# Fitting a nanobody to SepF

How can a binder grip a surface where greasy side chains lie among lysines and polar loops? Burying hydrocarbon is favorable, but burying a charge without a partner is costly, and this site places the two close together. The target is the archaeal cell division protein SepF, and the binder is a 119-residue nanobody.

Target sequence: MGLFDKILGKSEETDVPDLEDLMQAEGDVVSPPADFYVKRVDLRNEGDGELALKELGSKNIIILNVMPLSKQPNRLKTIISKMKSHAGKINGDIALLSNDLIILTPANVKIVKSKPKAKPGATIIS

Starting nanobody: QVKLQESGGGLVQPGESLTLSCAVSVRDPLIYRMGWYRQAPGKQREMVASINILDSTNYLDSVKGRFTVSRDNTKNTVKLQMNSLKPEDTAIYYCNAGVIIDGRSRSYWGQGTQVTVSS

The predicted pose of the binder on its target:
Amino acid sequence: MGLFDKILGKSEETDVPDLEDLMQAEGDVVSPPADFYVKRVDLRNEGDGELALKELGSKNIIILNVMPLSKQPNRLKTIISKMKSHAGKINGDIALLSNDLIILTPANVKIVKSKPKAKPGATIIS
Amino acid sequence: QVKLQESGGGLVQPGESLTLSCAVSVRDPLIYRMGWYRQAPGKQREMVASINILDSTNYLDSVKGRFTVSRDNTKNTVKLQMNSLKPEDTAIYYCNAGVIIDGRSRSYWGQGTQVTVSS
């Protein structure tokens, strides 16, 4: 056996990770089949904000939980401003669902924000 | 303790303008909503204008086009610009803030400021 076996390393030809190992390393969560998803993102930092914007590019609806940044309001306001700007650029939408949840919608999906005379609590109000 | 301080009320003639201001005195607040309510004698308190953390605004129908709510992005302050004031706008105006502190949502009120428009 020459230098060739040593350099190439025999383990590379016999040690190919399969999909099952990769899925276990990433966790076992698999999205069910659907055209579009509603996904929750816990907003801990700017990276989570970028993840949410990437999901809008995949035509998904995002529910942002802002509670992780509740003690850093200026940081949160900066991230929200970026998300609002992005939603406008893609012709999506953004609204406050509750005190700590924000909904972001992808392109051409609008949030109905009317204030009808319906019973209290029946309408999303921003 | 969260405290709200209103200013800018007073007596004016019909058609004149006033600017109300409200500052929230709190450390590290997440203020998800600030707004103005008013209460005239013998009437229930009603929402006049609000602005949330997304800068989305809502107005009482009778003040649309005359009143403008705004927030200072760097301060915990909300303002209400009131133009073309009418005698029907006479009321005590209250600042309200929705705040998240220690994972809890709480609502706080100011003491109110009187706005009087001469009839």

Every structure and outcome here comes from computation, with no laboratory measurement behind it. Residues are numbered sequentially along each chain, without an antibody numbering scheme. Substitutions always belong to the binder, whose variable loops are CDR1, CDR2 and CDR3. Each candidate is built on and compared with the best design so far, and only improvements are carried forward.

## 1. L54R + D102G

What happens with arginine in CDR2 and glycine in CDR3?

Prediction: The modelled interface deteriorates sharply, leaving no reliable pose. Binder Leu54 had rested against SepF's Ile94, Ala95, Leu96 and Ile102, with a backbone hydrogen bond to target Lys84. Binder Asp102 only grazed target Lys71, so a charge on that hydrophobic patch is the likelier culprit.

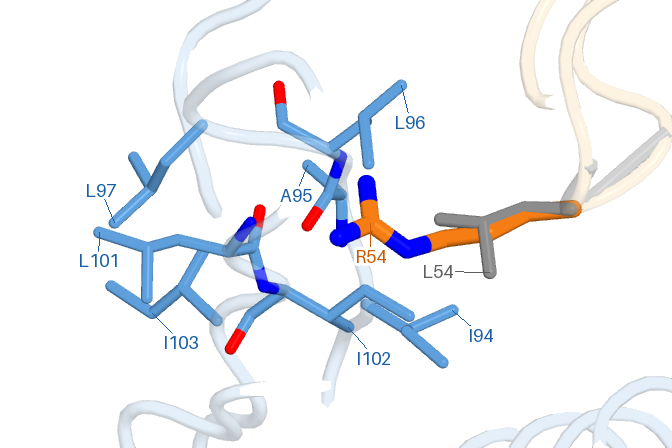
L54R, overlaid on the earlier pose near Ile94, Leu96 and Ile102, with the old side chain gray, the new one orange and target residues blue. Each close-up shows one of several predicted models, with close polar atoms joined by dashes; the discussion ignores those that don't recur across predictions.

## 2. I53V + N58R + I100R

Can the loops accept a smaller branched side chain and two arginines?

Prediction: Binding is predicted to suffer greatly, and no dependable pose emerges. Binder Ile53 had packed against target Ile80, Asn58 had hydrogen-bonded to the backbone of target Ser126, and Ile100 had met SepF's Met67, Asn99 and Asp100. Lost hydrophobic packing may explain the result.

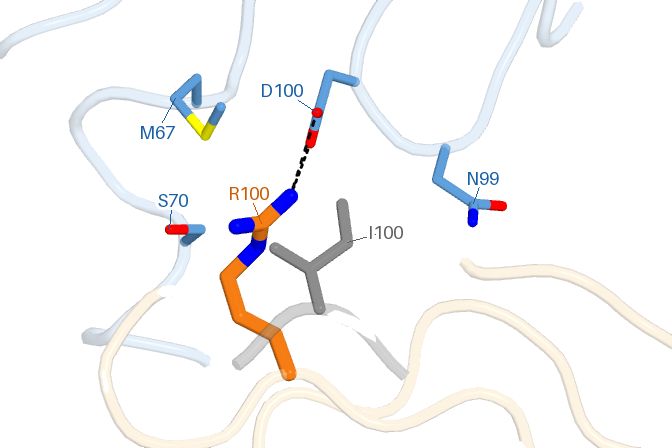
I100R beside the target's Met67, Ser70, Asn99 and Asp100.

## 3. N52V + S56N + Y59Q

How does CDR2 respond to these three substitutions?

Prediction: The interface deteriorates severely, and the binder cannot be placed with confidence. Binder Asn52 had touched target Leu96, Ser56 had hydrogen-bonded to target Ser126, and Tyr59 had no lasting partner. Valine looks a natural neighbor for leucine, so these contacts offer no clear explanation.

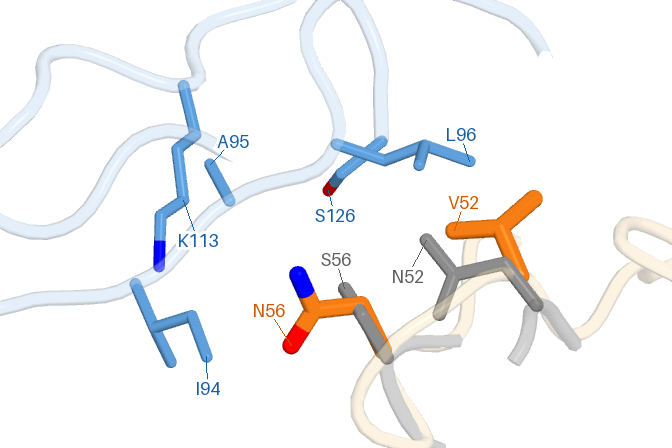
N52V and S56N, overlaid on the earlier pose near the target's Leu96 and Ser126.

## 4. D28V + S105T

What follows from putting beta-branched residues in CDR1 and CDR3?

Prediction: The pair is predicted to impair binding. Val28 loses the faint contacts that aspartate made with target Ser70 and Lys71, while Thr105 keeps serine's hydrogen bond to target Asn99. The pose shifts, relieving a close approach between binder Arg71 and target Lys77, so the contacts leave the decline largely unexplained.

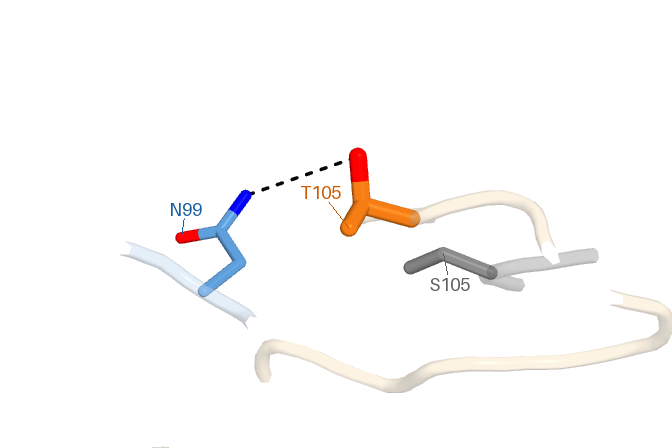
S105T beside the target's Asn99.

## 5. N52L + L54I + S56P

Does a more hydrophobic CDR2 suit this site?

Prediction: The modelled interface is far poorer, with no credible pose. Isoleucine branches nearer the backbone than leucine and may fit the patch around target Leu96 badly. Yet Leu52 also removes a polar group, and Pro56 constrains the loop while deleting the hydroxyl that met target Ser126. Any of them could be responsible.

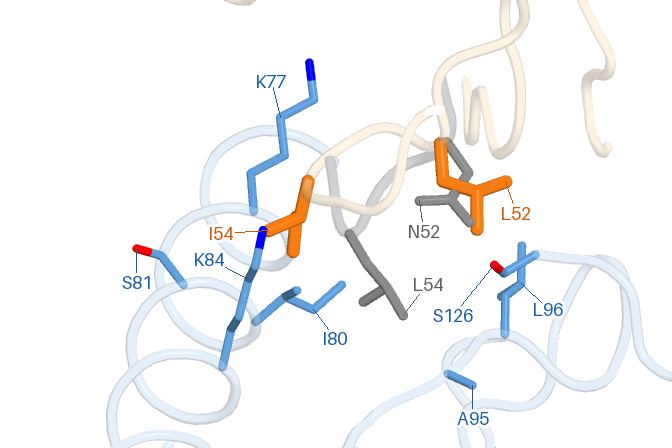
L54I and N52L, overlaid on the earlier pose near the target's Ile80, Lys84 and Leu96.

## 6. S56Q + N58I + Y59N

What if the far end of CDR2 changes?

Prediction: The modelled interface holds about level, so the starting design stays. As the pose shifts, Gln56 trades serine's hydrogen bond with target Ser126 for one with the backbone of target Ile94. Neither Ile58 nor Asn59 has a steady partner. The bonds to Ser126 therefore seem replaceable.

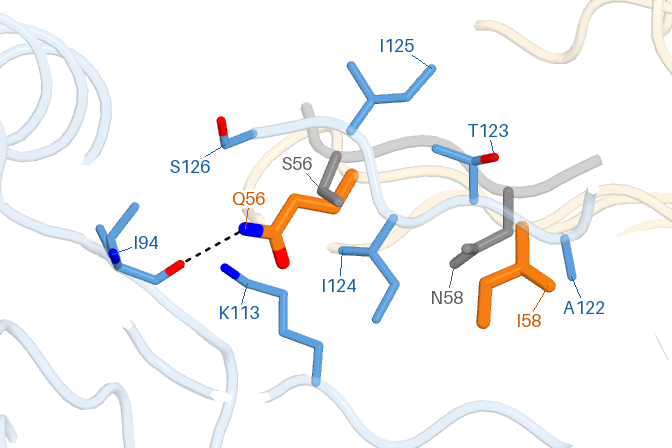
S56Q and N58I near the target's Ile94, Ile125 and Ser126.

## 7. L30R + S56G + I100L

What comes of one substitution in each loop?

Prediction: A steep deterioration leaves no trustworthy pose. Binder Leu30 had lain against target Ser70 and the helical Leu76, where a charged arginine is plausibly unwelcome. Gly56 also loosens CDR2, and Leu100 reshapes the side chain facing target Met67.

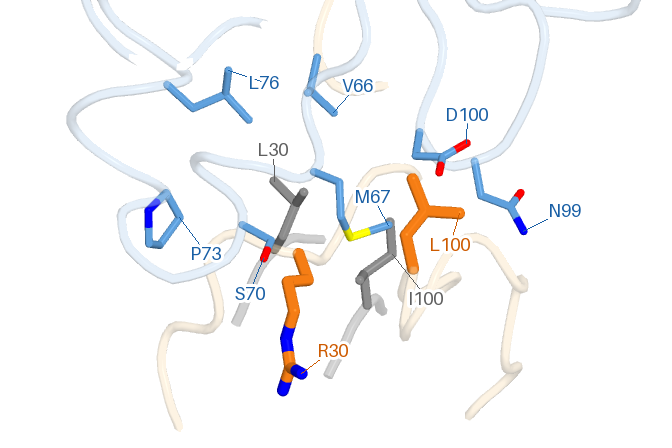
I100L and L30R, overlaid on the earlier pose near the target's Met67, Ser70 and Leu76.

## 8. P29Q + N52D + N58R

How do glutamine in CDR1 and two opposite charges in CDR2 fare?

Prediction: The modelled interface improves, and this becomes the best design so far. Locally, little is gained: Gln29 skims target Ser70 and Pro73 as proline did, Asp52 still touches target Leu96, and Arg58 gives up the bond to target Ser126.

The pose shifts, however. Binder Leu30 gains a backbone-to-backbone hydrogen bond with target Ser70, binder Asp55 forms a salt bridge with target Lys84, and binder Ile100 exchanges target Asp100 for Ser70. This reseating probably explains the gain, though no single substitution can claim it. N58R also appeared in candidate 2, so a poor combination need not condemn every member.

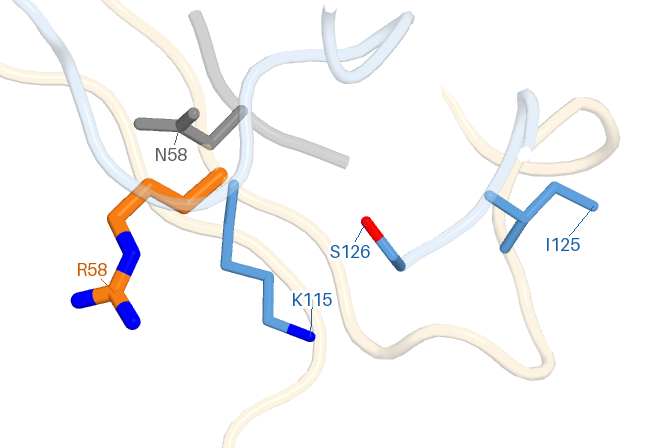
N58R near the target's Lys115, Ile125 and Ser126.

## 9. V99I + S107D

What do an extra carbon and an acid do in CDR3?

Prediction: They are predicted to improve binding, and both are carried forward. Neither binder position had a steady contact before. The pose adjusts and Asp107 forms a salt bridge with target Lys119, while Ile99 remains unengaged. Charge pairing is the visible explanation, although Ile99 could influence loop shape.

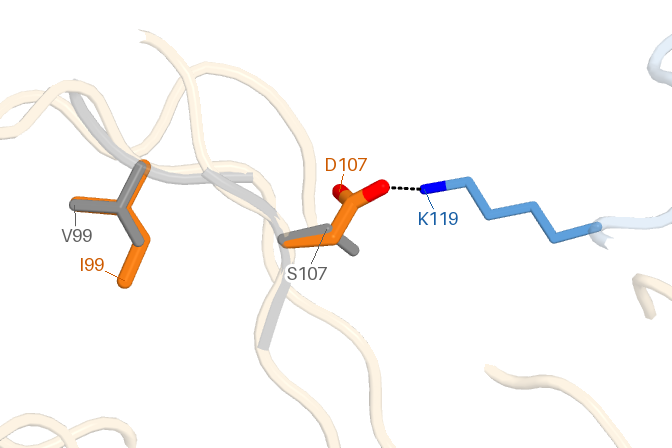
S107D and V99I near the target's Lys119, with the old binder overlaid on the new pose.

## 10. L30H + D52N

What happens with histidine at 30 and asparagine restored at 52?

Prediction: The interface deteriorates drastically, and the pose becomes uncertain. Histidine puts a polar ring where leucine met target Ser70 and Leu76. Asparagine at 52 allowed a pose in the starting design, which casts suspicion on His30, though the aspartate may matter in the newer arrangement.

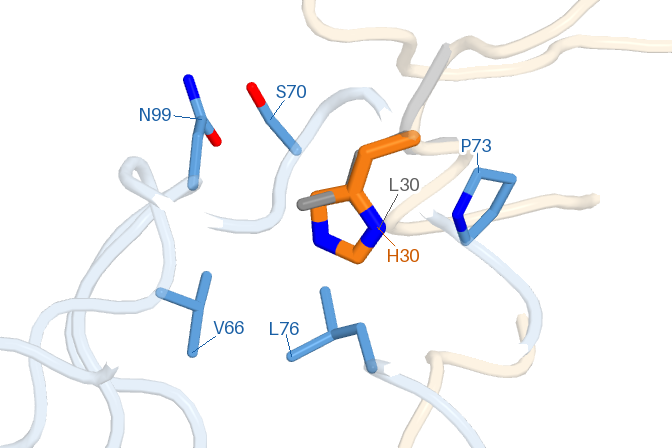
L30H among the target's Val66, Ser70, Pro73 and Leu76.

## 11. Y32F + D107N

Do a hydroxyl in CDR1 and a charge in CDR3 matter?

Prediction: Removing both is predicted to impair binding. Phe32 packs against target Asn99 as tyrosine did, but neutral Asn107 loses the salt bridge to target Lys119. That is the clearer loss, although the hydroxyl may contribute too.

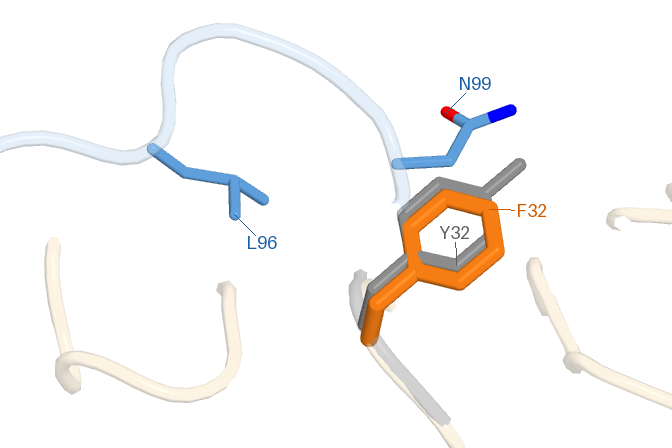
Y32F beside the target's Leu96 and Asn99.

## 12. D52L + D55Q

Can neutral residues replace two aspartates in CDR2?

Prediction: The modelled interface deteriorates greatly, and no convincing pose remains. Binder Asp52 had touched target Leu96, while Asp55 only brushes target Lys84 in the best design so far. Losing two negative charges near a lysine-rich surface may hurt, as may a hydrophobic residue at 52.

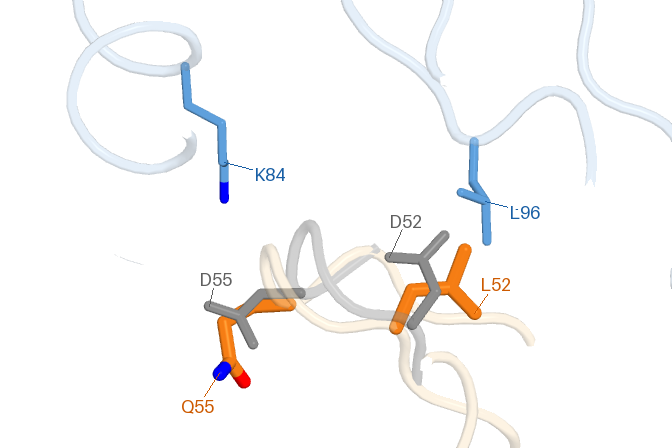
D52L and D55Q, overlaid on the earlier pose near the target's Lys84 and Leu96.

## 13. L30F + Y32V

What if CDR1 swaps its aromatic and aliphatic positions?

Prediction: The modelled interface deteriorates. Phe30 keeps leucine's contacts and adds the target's Pro73, Lys77 and Ile80, while Val32 reaches target Leu96 as well as Asn99. Meanwhile, binder residue 53 moves from target Ile80 to Lys77. The larger ring may crowd out its neighbor, and touching more residues need not mean fitting better.

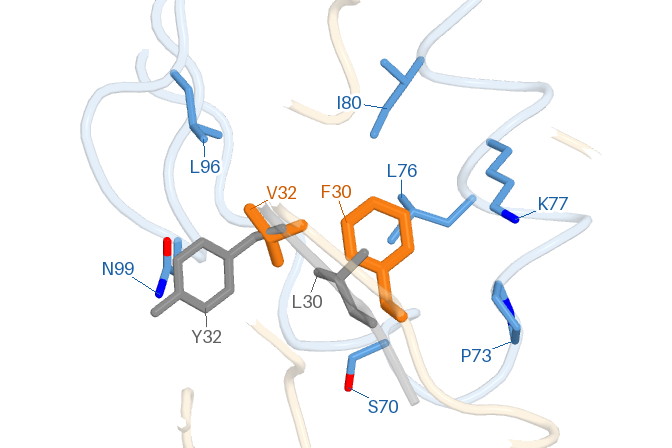
L30F and Y32V near the target's Leu76, Ile80, Leu96 and Asn99.

## 14. R33K + D52F

How does lysine in CDR1 combine with phenylalanine in CDR2?

Prediction: Binding is predicted to be badly impaired, and the nanobody adopts a different pose. Lys33 escapes arginine's unfavorable proximity to target Lys119, but Phe52 lies against target Glu50 instead of Leu96. The original arrangement may have no room for a ring at 52.

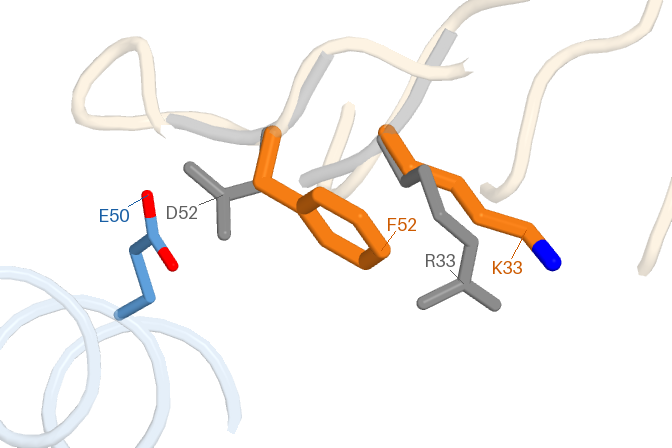
D52F and R33K with the target's Glu50, the old binder overlaid on the new pose.

## 15. I53M + G103D + S105A

What about methionine in CDR2, with aspartate and alanine in CDR3?

Prediction: The interface improves in the model, giving a new best design so far. Ile53 had contacted target Ile80 and Leu96, whereas flexible Met53 reaches target Leu96 and Ile102. Asp103 packs against target Met67, which glycine hardly met. Ala105 stays against target Asn99 without serine's hydrogen bond. Better packing plausibly outweighs that loss, but the three share the credit.

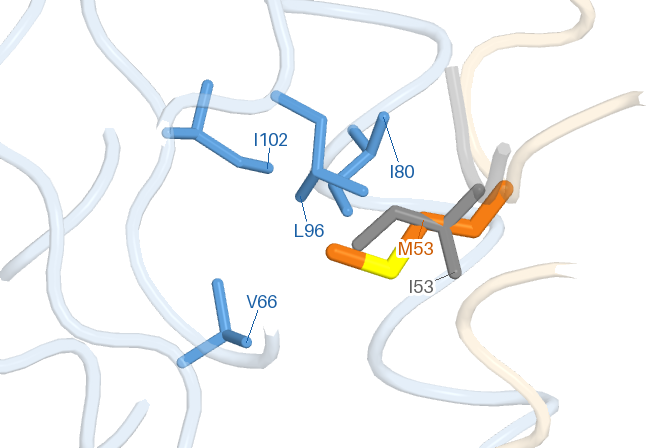
I53M among the target's Val66, Ile80, Leu96 and Ile102.

## 16. Y32N + L54W + D55S

Is tryptophan at 54 compatible with smaller polar residues at 32 and 55?

Prediction: The modelled interface deteriorates heavily, with no reliable placement. Binder Leu54 had fitted among SepF's Ile80, Ile94, Ala95, Leu96 and Ile102, where tryptophan may be too bulky. Ser55 also cannot keep aspartate's salt bridge to target Lys84, and Asn32 removes the ring that lay against target Asn99.

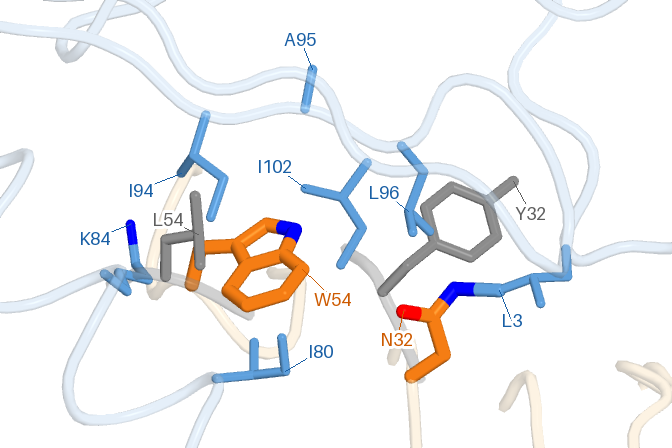
L54W and Y32N near the target's Ile80, Lys84, Ile94 and Leu96.

## 17. L30G + Y32F

What follows from trimming two CDR1 side chains?

Prediction: The trimming is predicted to impair binding severely. Gly30 keeps the backbone bond to target Ser70 but loses the packing against Ser70 and Leu76. Phe32 still meets target Asn99, and binder Arg33 gains a hydrogen bond there as the pose shifts. Y32F accompanied a milder decline in candidate 11, so the missing leucine probably adds much of the damage.

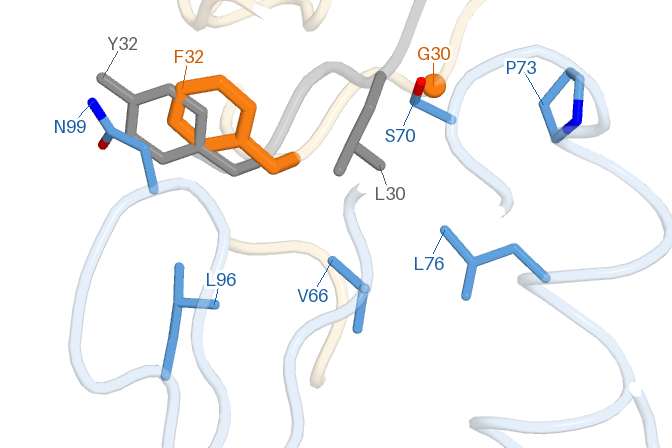
L30G and Y32F near the target's Ser70, Leu76 and Asn99.

## 18. L54W + I100V + A105Y

How do two large aromatics and a valine fare together?

Prediction: The modelled interface deteriorates markedly, and the pose is unresolved. Tryptophan again may overfill the patch around target Leu96. Val100 shortens the side chain that met target Met67 and Ser70, and Tyr105 puts a ring where alanine sufficed against target Asn99. Their effects cannot be separated.

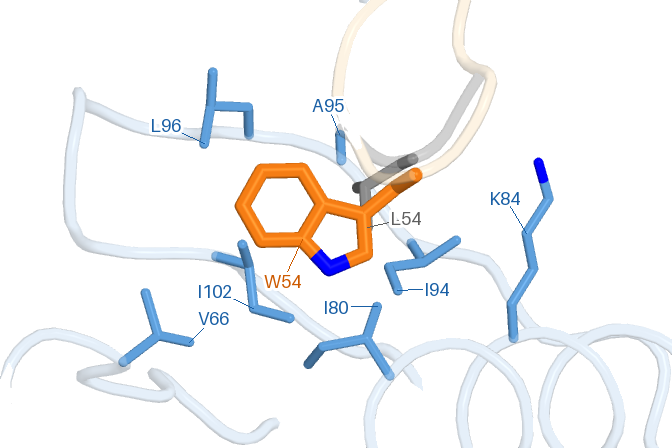
L54W among the target's Ile80, Ile94, Leu96 and Ile102.

## What SepF asks of a binder

The overall best design is candidate 15, which includes the substitutions of candidates 8 and 9. Its computed interface is confident and far better than the starting one.

Final nanobody: QVKLQESGGGLVQPGESLTLSCAVSVRDQLIYRMGWYRQAPGKQREMVASIDMLDSTRYLDSVKGRFTVSRDNTKNTVKLQMNSLKPEDTAIYYCNAGIIIDDRARDYWGQGTQVTVSS

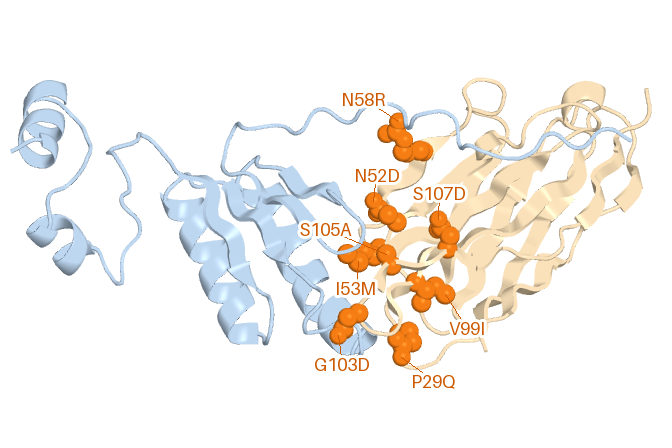
The final complex, with the target pale blue, the binder pale orange and side chains that differ from the start as orange spheres.

Since substitutions always came in groups, each preference is an inference. The predictions favor a core of medium-sized hydrophobic side chains: binder Leu54 and Met53 on the patch around target Leu96 and Ile102, Leu30 against target Ser70 and Leu76, and Ile100 against target Met67 and Ser70. The backbones of Leu30 and Leu54 add hydrogen bonds to target Ser70 and Lys84.

Around this core, they favor binder Tyr32 and a small residue at 105 against target Asn99, a compact polar residue such as Asp52 beside target Leu96, and Asp55 paired with target Lys84. Binder Asp103 rests on target Met67, and Arg58 on target Pro116. An acid at binder position 107 also appears helpful, although its bridge to target Lys119 is not among the final contacts.

The predictions disfavor charges or large rings in the core, removal of the side chain at 30, and hydrophobic residues at 52. Even conservative swaps at 54 and 100 appeared only in much poorer candidates, so shape seems to matter as much as hydrophobicity.